Client: The target is a putative surface protein with fasciclin (FAS1) repeats from Sphingobacteriaceae.

Target sequence: MKKVILSAAFAALIALTNAQAQTADSTQANATAQPTQAAPTGDVTQAIGASGYNASLATAIKTAGLETTLKGAGPFTVFAPSDQAFASVPAGDSLLTQQPKLAAALKNHIISGKYSKDDIIKALTAGKGVATLNTIEGGTVTLKVNENKNLELSDAFGNKALVTVFDVEGTNGTVHVINNVLIPKQ

Starting minibinder: MYAGMNKAEALKALNAKYDAILAEVEALMEEAEGTERGDEVDEEYYDNVIDRSYLRNLILQYVP

Co-folded model of the target and the binder:
Amino acid sequence: MKKVILSAAFAALIALTNAQAQTADSTQANATAQPTQAAPTGDVTQAIGASGYNASLATAIKTAGLETTLKGAGPFTVFAPSDQAFASVPAGDSLLTQQPKLAAALKNHIISGKYSKDDIIKALTAGKGVATLNTIEGGTVTLKVNENKNLELSDAFGNKALVTVFDVEGTNGTVHVINNVLIPKQ
Amino acid sequence: MYAGMNKAEALKALNAKYDAILAEVEALMEEAEGTERGDEVDEEYYDNVIDRSYLRNLILQYVP
């Protein structure tokens, strides 16, 4: 496993800094940046609800009336804002209280097609450092490594987010956690 | 040893390790440019970027 060599050295450092609290989740895969997920048993809405990162998004999907859409055939890729990302939304945007804006914003996070971590890596390589994905509404999002060497998602409205957790799998797609909400500007 | 590191110290250590790893992979990317192995090395670069992002998230979440 060519990737494990470099990650193993660094996973050991992180395990030491929080070993007393967190080692059980990263069993034999301490060299892996994130846990290997068992085969999914539920769709992306169930994966979002069970992720531990995305309770606010799970509620927002129901409030916006998008649960039926996301239980469809897909496949979907969802860039799912964390609960902290939702908490950071300025009060002036009032995203959770304005239903038409909520539905539009959530659709800006839903990609047509399934793009795992490995698919994203291949897309970045083929695109010479830039991967372009299409939302279910026909918009675009791009992924690239930014100047701080973090994987950065950008949308057509100028929103930017970092991808922090990859491959939360559902039966009809995959979910990646991001640290910002991609709010359409119009 | 890492007991007693605060969040800033842990992030600095993470970045120092991955700056070294990414610099080494970047040198391999330059050497492999235009070869069949160029794509494999590019994929290794992105995989390391992603690994750091996950570990950074763990530090931010769990280190005081």

Consultant: All structures and binding effects here are computed estimates that only experiments could confirm.

Client: The first mutant changes binder Arg52 to Glu. The arginine lies against target Lys149 and hydrogen-bonds to the target backbone there and at Asn148. Is predicted binding tighter, looser or the same?

Consultant: Looser, and the mutant has no reliable pose. Glutamate cannot donate hydrogen bonds to backbone carbonyls as arginine can, which probably explains the loss.

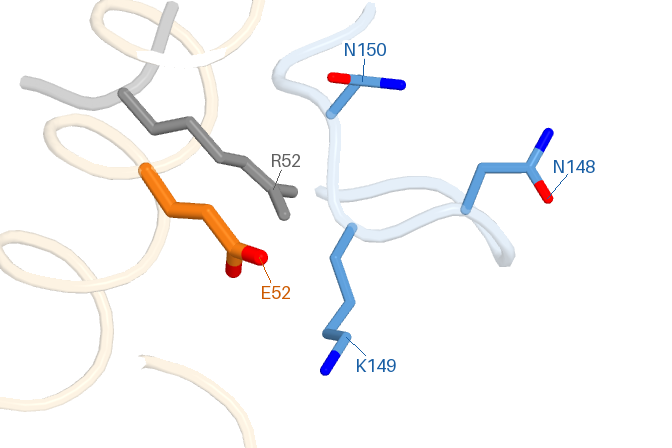
Binder Arg52 to Glu, with the old side chain gray, the new one orange, and target Asn148, Lys149 and Asn150 blue. Here and below, any dashes link polar atoms that lie close in one sampled model; a bond that most other predictions lack is treated as absent in the text.

Client: Binder Tyr46 rests on target Ile121, Leu124, Thr125 and Val145. With Tyr46 to Val, would the modelled binder hold more firmly?

Consultant: No, less firmly, and its placement becomes uncertain. Valine is likely too short to span the largely nonpolar patch that the ring covers.

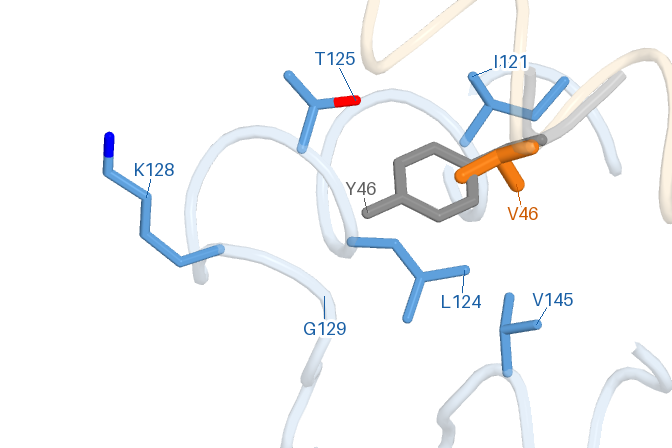
Binder Tyr46 to Val, beside target Ile121, Leu124, Thr125 and Val145.

Client: Binder Leu14 touches target Phe10. Would Leu14 to Tyr tighten or loosen the predicted grip?

Consultant: Loosen it. No dependable pose emerges, but a larger ring with a polar hydroxyl may fit poorly where leucine sits.

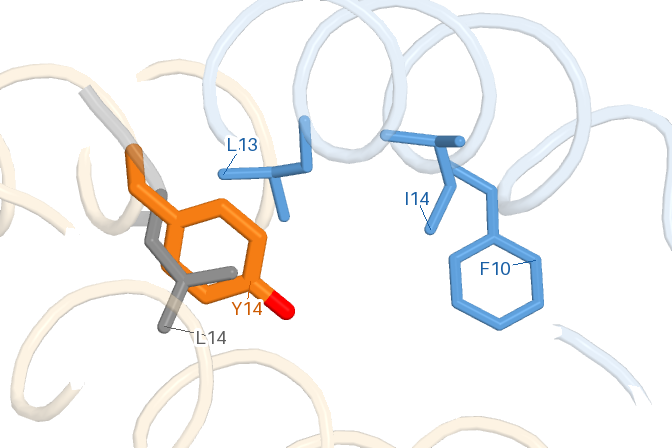
Binder Leu14 to Tyr, near target Phe10, Leu13 and Ile14.

Client: Binder Ala13 grazes target Phe10, and binder Tyr45 meets target Val145. With Ala13 to Ile and Tyr45 to Asp, is computed binding up, down or flat?

Consultant: Far down, with no trustworthy pose. A charge beside nonpolar valine could be costly, and isoleucine could crowd the first helix. The two effects cannot be separated.

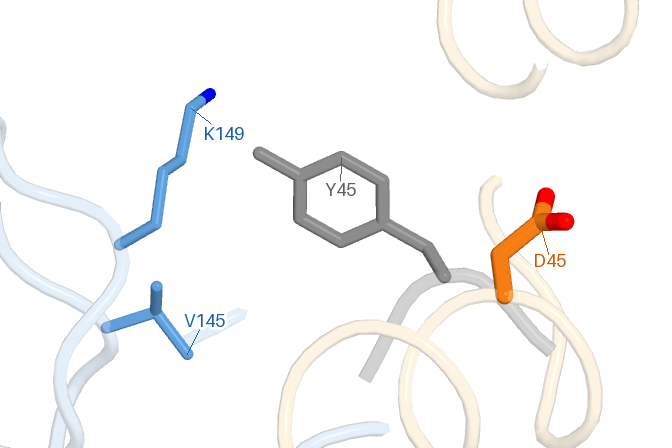
Binder Tyr45 to Asp, with target Val145 and Lys149.

Client: Binder Ser53 skims target Asn150, Leu151, Val163 and Thr164, while binder Leu55 contacts target Phe10 and Ile14. Do Ser53 to Asn and Leu55 to Glu weaken or strengthen predicted binding?

Consultant: Neither; it's steady, so the start remains the parent sequence. Asn53 meets target Asn150 and hydrogen-bonds to the backbone of target Leu151, while Glu55 has no lasting contact. The binder shifts, its Tyr2 leaving target Leu13 and Leu16 and its Tyr46 leaving target Thr125. Gains and losses may cancel.

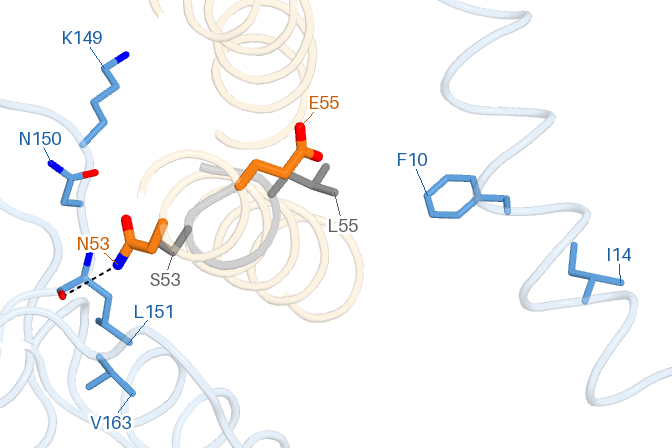
Binder Ser53 to Asn and Leu55 to Glu, with target Phe10, Ile14, Asn150 and Leu151.

Client: Neither Met1 nor Ala32 of the binder keeps contact with the target. Are Met1 to Ser and Ala32 to Tyr favourable or unfavourable for modelled binding?

Consultant: Favourable, and this mutant becomes the parent sequence. Neither new residue makes a stable contact. As the pose moves, binder Tyr2 loses target Leu13 and Leu16, and binder Asp47 loses target Ile121. The contacts do not explain the gain.

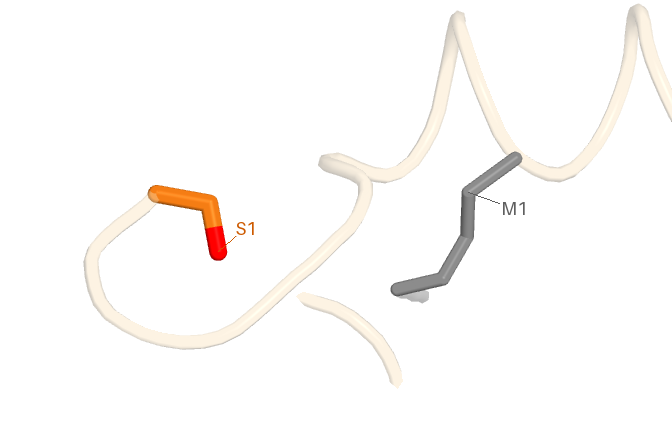
Binder Met1 to Ser, with the old binder laid onto the new pose and no target residue close enough to draw.

Client: Binder Leu58 also lacks a regular target partner. What is the predicted verdict on Leu58 to Phe: tighter, looser or the same?

Consultant: About the same. The pose changes, but the ring finds no partner either, so leucine stays.

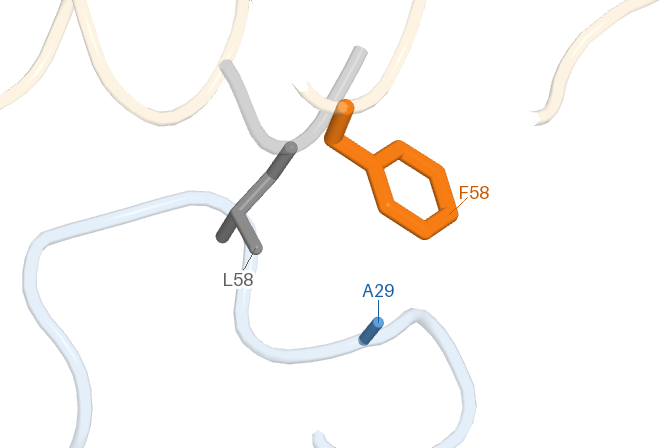
Binder Leu58 to Phe, with target Ala29.

Client: Binder Glu26 forms a salt bridge with target Lys149, and binder Glu43 lies on target Ile121 and Thr125. Would Glu26 to Ile with Glu43 to Asp be expected to hold more firmly?

Consultant: No, far less firmly, and the pose is unresolved. Isoleucine cannot keep the salt bridge, and aspartate may be too short to reach the target helix. Either or both could be responsible.

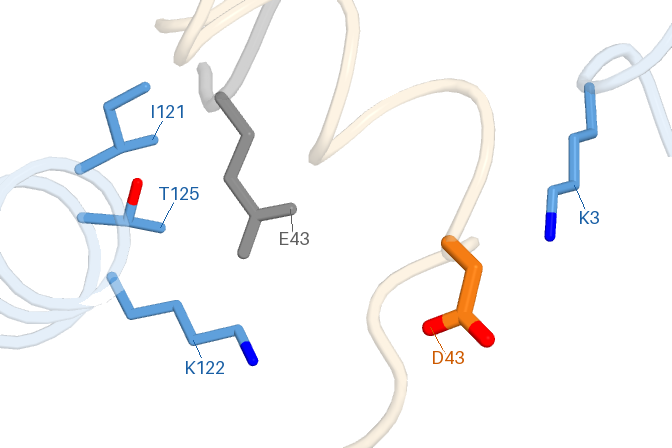
Binder Glu43 to Asp, laid onto the earlier pose beside target Ile121, Lys122 and Thr125.

Client: Binder Asn57 sits against target Thr164. Would Asn57 to Asp tighten or loosen the modelled grip?

Consultant: Neither, likely, and it is not kept. Aspartate retains that contact in a shifted pose, suggesting that a similar shape serves with or without charge.

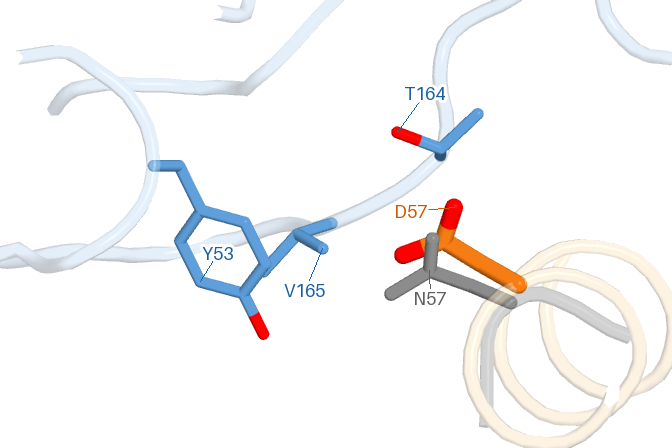
Binder Asn57 to Asp, overlaid in the new pose near target Tyr53, Thr164 and Val165.

Client: Binder Ile21 contacts target Leu13, and binder Ser53 brushes target Asn150, Leu151, Val163 and Thr164. Do Ile21 to Met and Ser53 to His send predicted binding up, down or leave it flat?

Consultant: Down. In the altered pose, Met21 meets target Val4, His53 hydrogen-bonds to the backbone of target Val163, and binder Asp47 regains target Ile121. These apparently fail to offset what is disturbed, though neither replacement can be singled out.

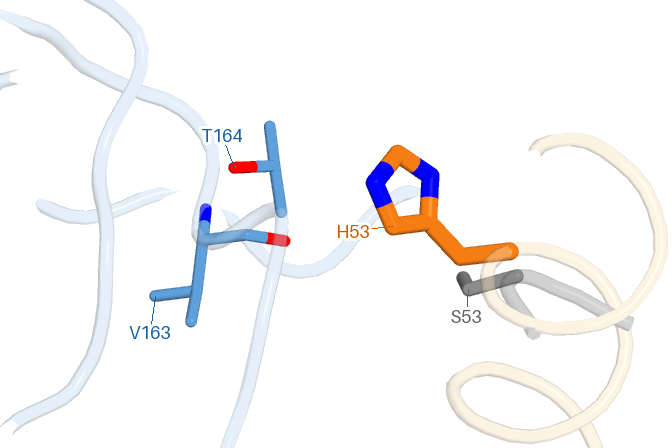
Binder Ser53 to His, overlaid in the new pose with target Val163 and Thr164.

Client: Binder Tyr45 leans on target Val145. Does Tyr45 to Met alone weaken or strengthen computed binding?

Consultant: It weakens it. Methionine only grazes target Lys149. The binder moves, its Val49 gaining target Lys149, its Gln61 gaining target Tyr53 and its Asp42 losing target Thr125. A broad ring probably covers the valine better, which also fits the mutant carrying aspartate here.

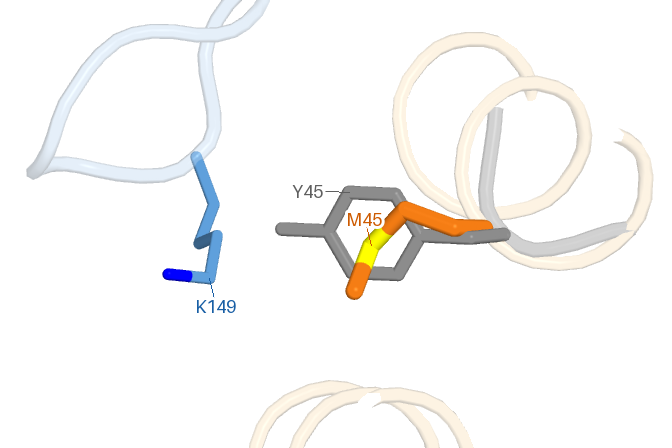
Binder Tyr45 to Met, overlaid in the new pose with target Lys149.

Client: Binder Lys17 just reaches target Leu13, and binder Ile50 nestles among target Lys117, Ile121 and Phe166. Are Lys17 to Leu and Ile50 to Tyr predicted to be favourable or unfavourable?

Consultant: Strongly unfavourable. Leu17 meets target Leu6 and Phe10. Tyr50 hydrogen-bonds to target Gln34 and keeps target Lys117 and Phe166 but loses Ile121, while binder Tyr54 gains target Pro35. Tyrosine's bulk may displace the binder, although the leucine could contribute.

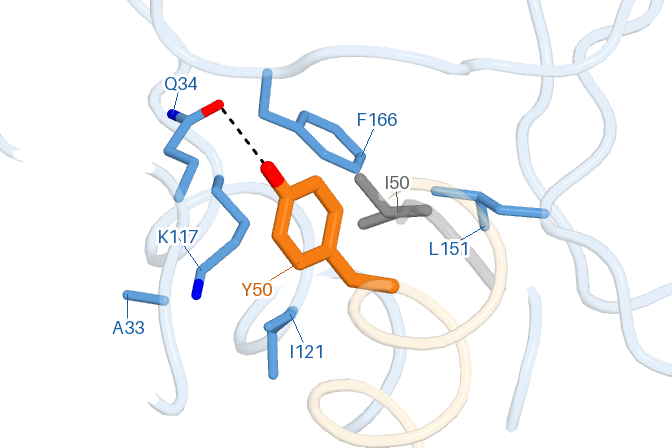
Binder Ile50 to Tyr, among target Gln34, Lys117, Ile121 and Phe166.

Client: Binder Arg37 has no persistent target contact. Is modelled binding tighter, looser or the same with Arg37 to Trp?

Consultant: Much the same, so arginine stays. Tryptophan reaches target Phe10, but the pose adjusts and binder Tyr54 loses target Gln34, perhaps an even trade.

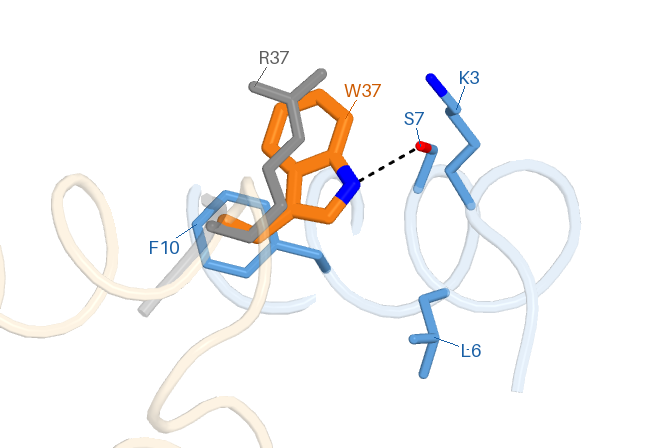
Binder Arg37 to Trp, overlaid in the new pose near target Lys3, Leu6, Ser7 and Phe10.

Client: Binder Leu28 lightly touches target Leu6, and binder Glu43 rests on target Ile121 and Thr125. Would Leu28 to Phe with Glu43 to Pro give a firmer predicted hold?

Consultant: No, a much weaker one, without a credible pose. Proline lacks the backbone hydrogen-bond donor a helix uses and may distort the main binding helix. The phenylalanine's share is unknown.

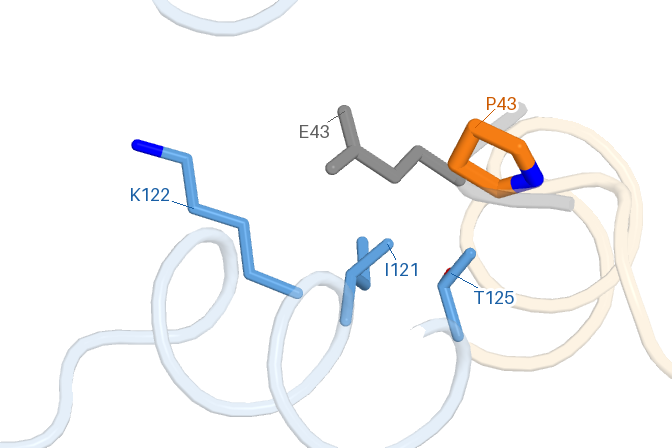
Binder Glu43 to Pro, beside target Ile121, Lys122 and Thr125.

Client: Back at binder Asn57, against target Thr164, would Asn57 to Phe tighten or loosen the computed grip?

Consultant: Tighten it, and Phe57 joins the parent sequence. The binder repositions, and the ring touches target Tyr53 and Val165 as well as Thr164. It likely buries aromatic and nonpolar surface beyond the reach of asparagine or aspartate.

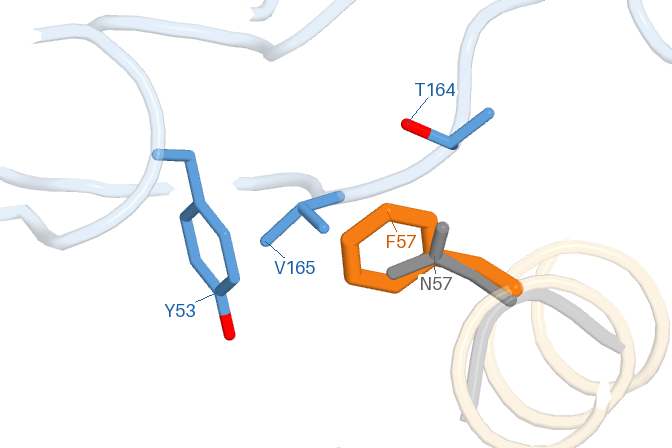
Binder Asn57 to Phe, overlaid in the new pose with target Tyr53, Thr164 and Val165.

Client: Binder Leu22 lies along target Lys149, and binder Asp47 forms a salt bridge with target Lys117. With Leu22 to Phe and Asp47 to Ser, is predicted binding up, down or flat?

Consultant: Up, and both enter the parent sequence. Phe22 stays on target Lys149, while Ser47 gives up the bridge and skims target Ile121. In the new pose, binder Tyr45 packs against target Lys149, binder Arg52 no longer does, and binder Tyr46 gains target Thr125. Better packing may outweigh the lost bridge, but credit belongs to the pair.

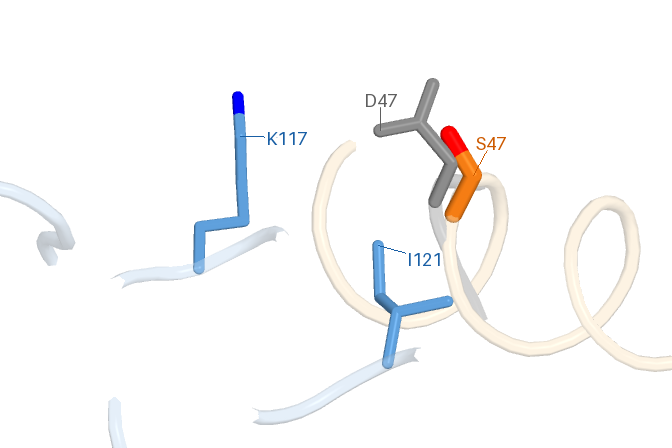
Binder Asp47 to Ser, with target Lys117 and Ile121.

Client: Binder Glu43 contacts target Ile121 and Thr125, and binder Ile50 contacts target Lys117, Ile121 and Phe166. Do Glu43 to Tyr and Ile50 to Gly weaken or strengthen modelled binding?

Consultant: They weaken it greatly. Tyr43 hydrogen-bonds to target Asp118 and touches target Ile121, while Gly50 scarcely reaches target Lys117 and Phe166. The shifted binder gains a salt bridge from its Asp51 to target Lys117, but its Tyr46 loses target Thr125 and its Arg52 loses the bond to target Lys149. Glycine probably leaves a cavity and destabilizes the helix, though tyrosine may share the blame.

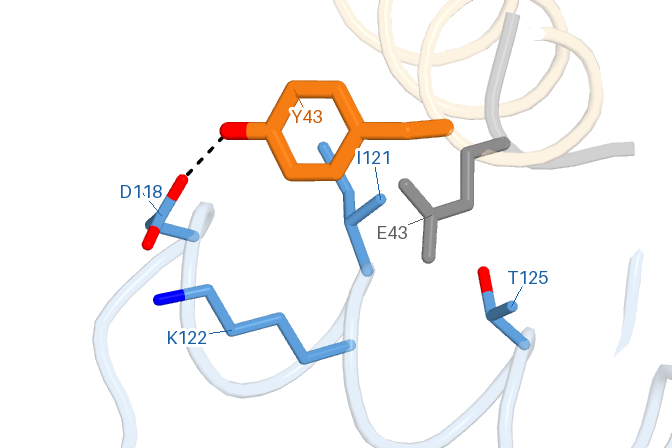
Binder Glu43 to Tyr, near target Asp118, Ile121, Lys122 and Thr125.

Client: Binder Leu55 now rests on target Leu13 and Thr17. Is Leu55 to Glu alone favourable or unfavourable for predicted binding?

Consultant: Neither; it looks neutral, and leucine stays. The pose moves and glutamate keeps no target contact, suggesting that this packing contributes little.

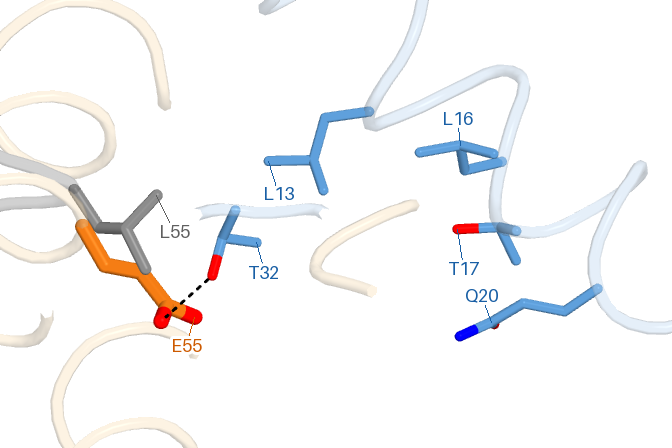
Binder Leu55 to Glu, with target Leu13, Leu16, Thr17 and Gln20.

Client: Which design ranks highest overall?

Consultant: The one carrying Met1 to Ser, Leu22 to Phe, Ala32 to Tyr, Asp47 to Ser and Asn57 to Phe. Its predicted binding is far better than the start's, and its interface is modelled with confidence.

Final sequence: SYAGMNKAEALKALNAKYDAIFAEVEALMEEYEGTERGDEVDEEYYSNVIDRSYLRFLILQYVP

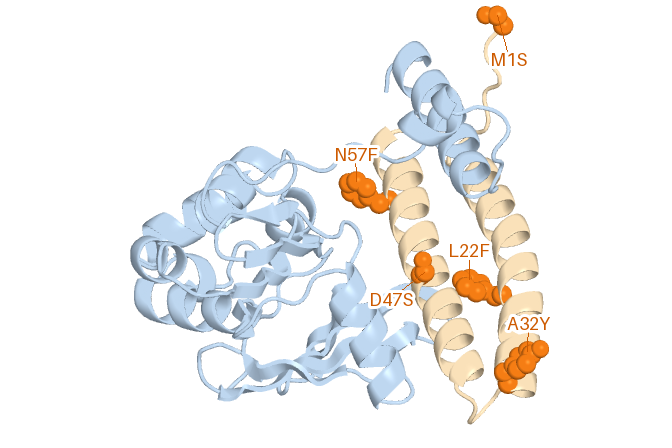
The whole final complex, with the target pale blue, the binder pale orange and side chains that differ from the start as orange spheres.

Client: What does this target want from a binder?

Consultant: The predictions favour an interface carried mainly by the binder's second helix. They prefer aromatic rings at binder position 45, over target Val145 and Lys149; at 46, across target Ile121, Leu124, Thr125 and Val145; and at 57, against target Tyr53, Thr164 and Val165. They also favour arginine at 52, which in the final model hydrogen-bonds to target Asn150 and the backbone of target Lys149.

Paired replacements give less certain support to binder Ile50 among target Lys117, Ile121 and Phe166, binder Glu43 along target Ile121 and Thr125, and binder Phe22 and Glu26 offering packing and opposite charge to target Lys149. Binder positions 37, 55 and 58 tolerate the replacements tried, and the salt bridge from position 47 looks dispensable.

The predictions argue against removing the binder's rings at 45 or 46, reversing the charge at 52, or placing tyrosine at 14. More tentatively, they disfavour glycine or tyrosine at 50, and aspartate, proline or tyrosine at 43.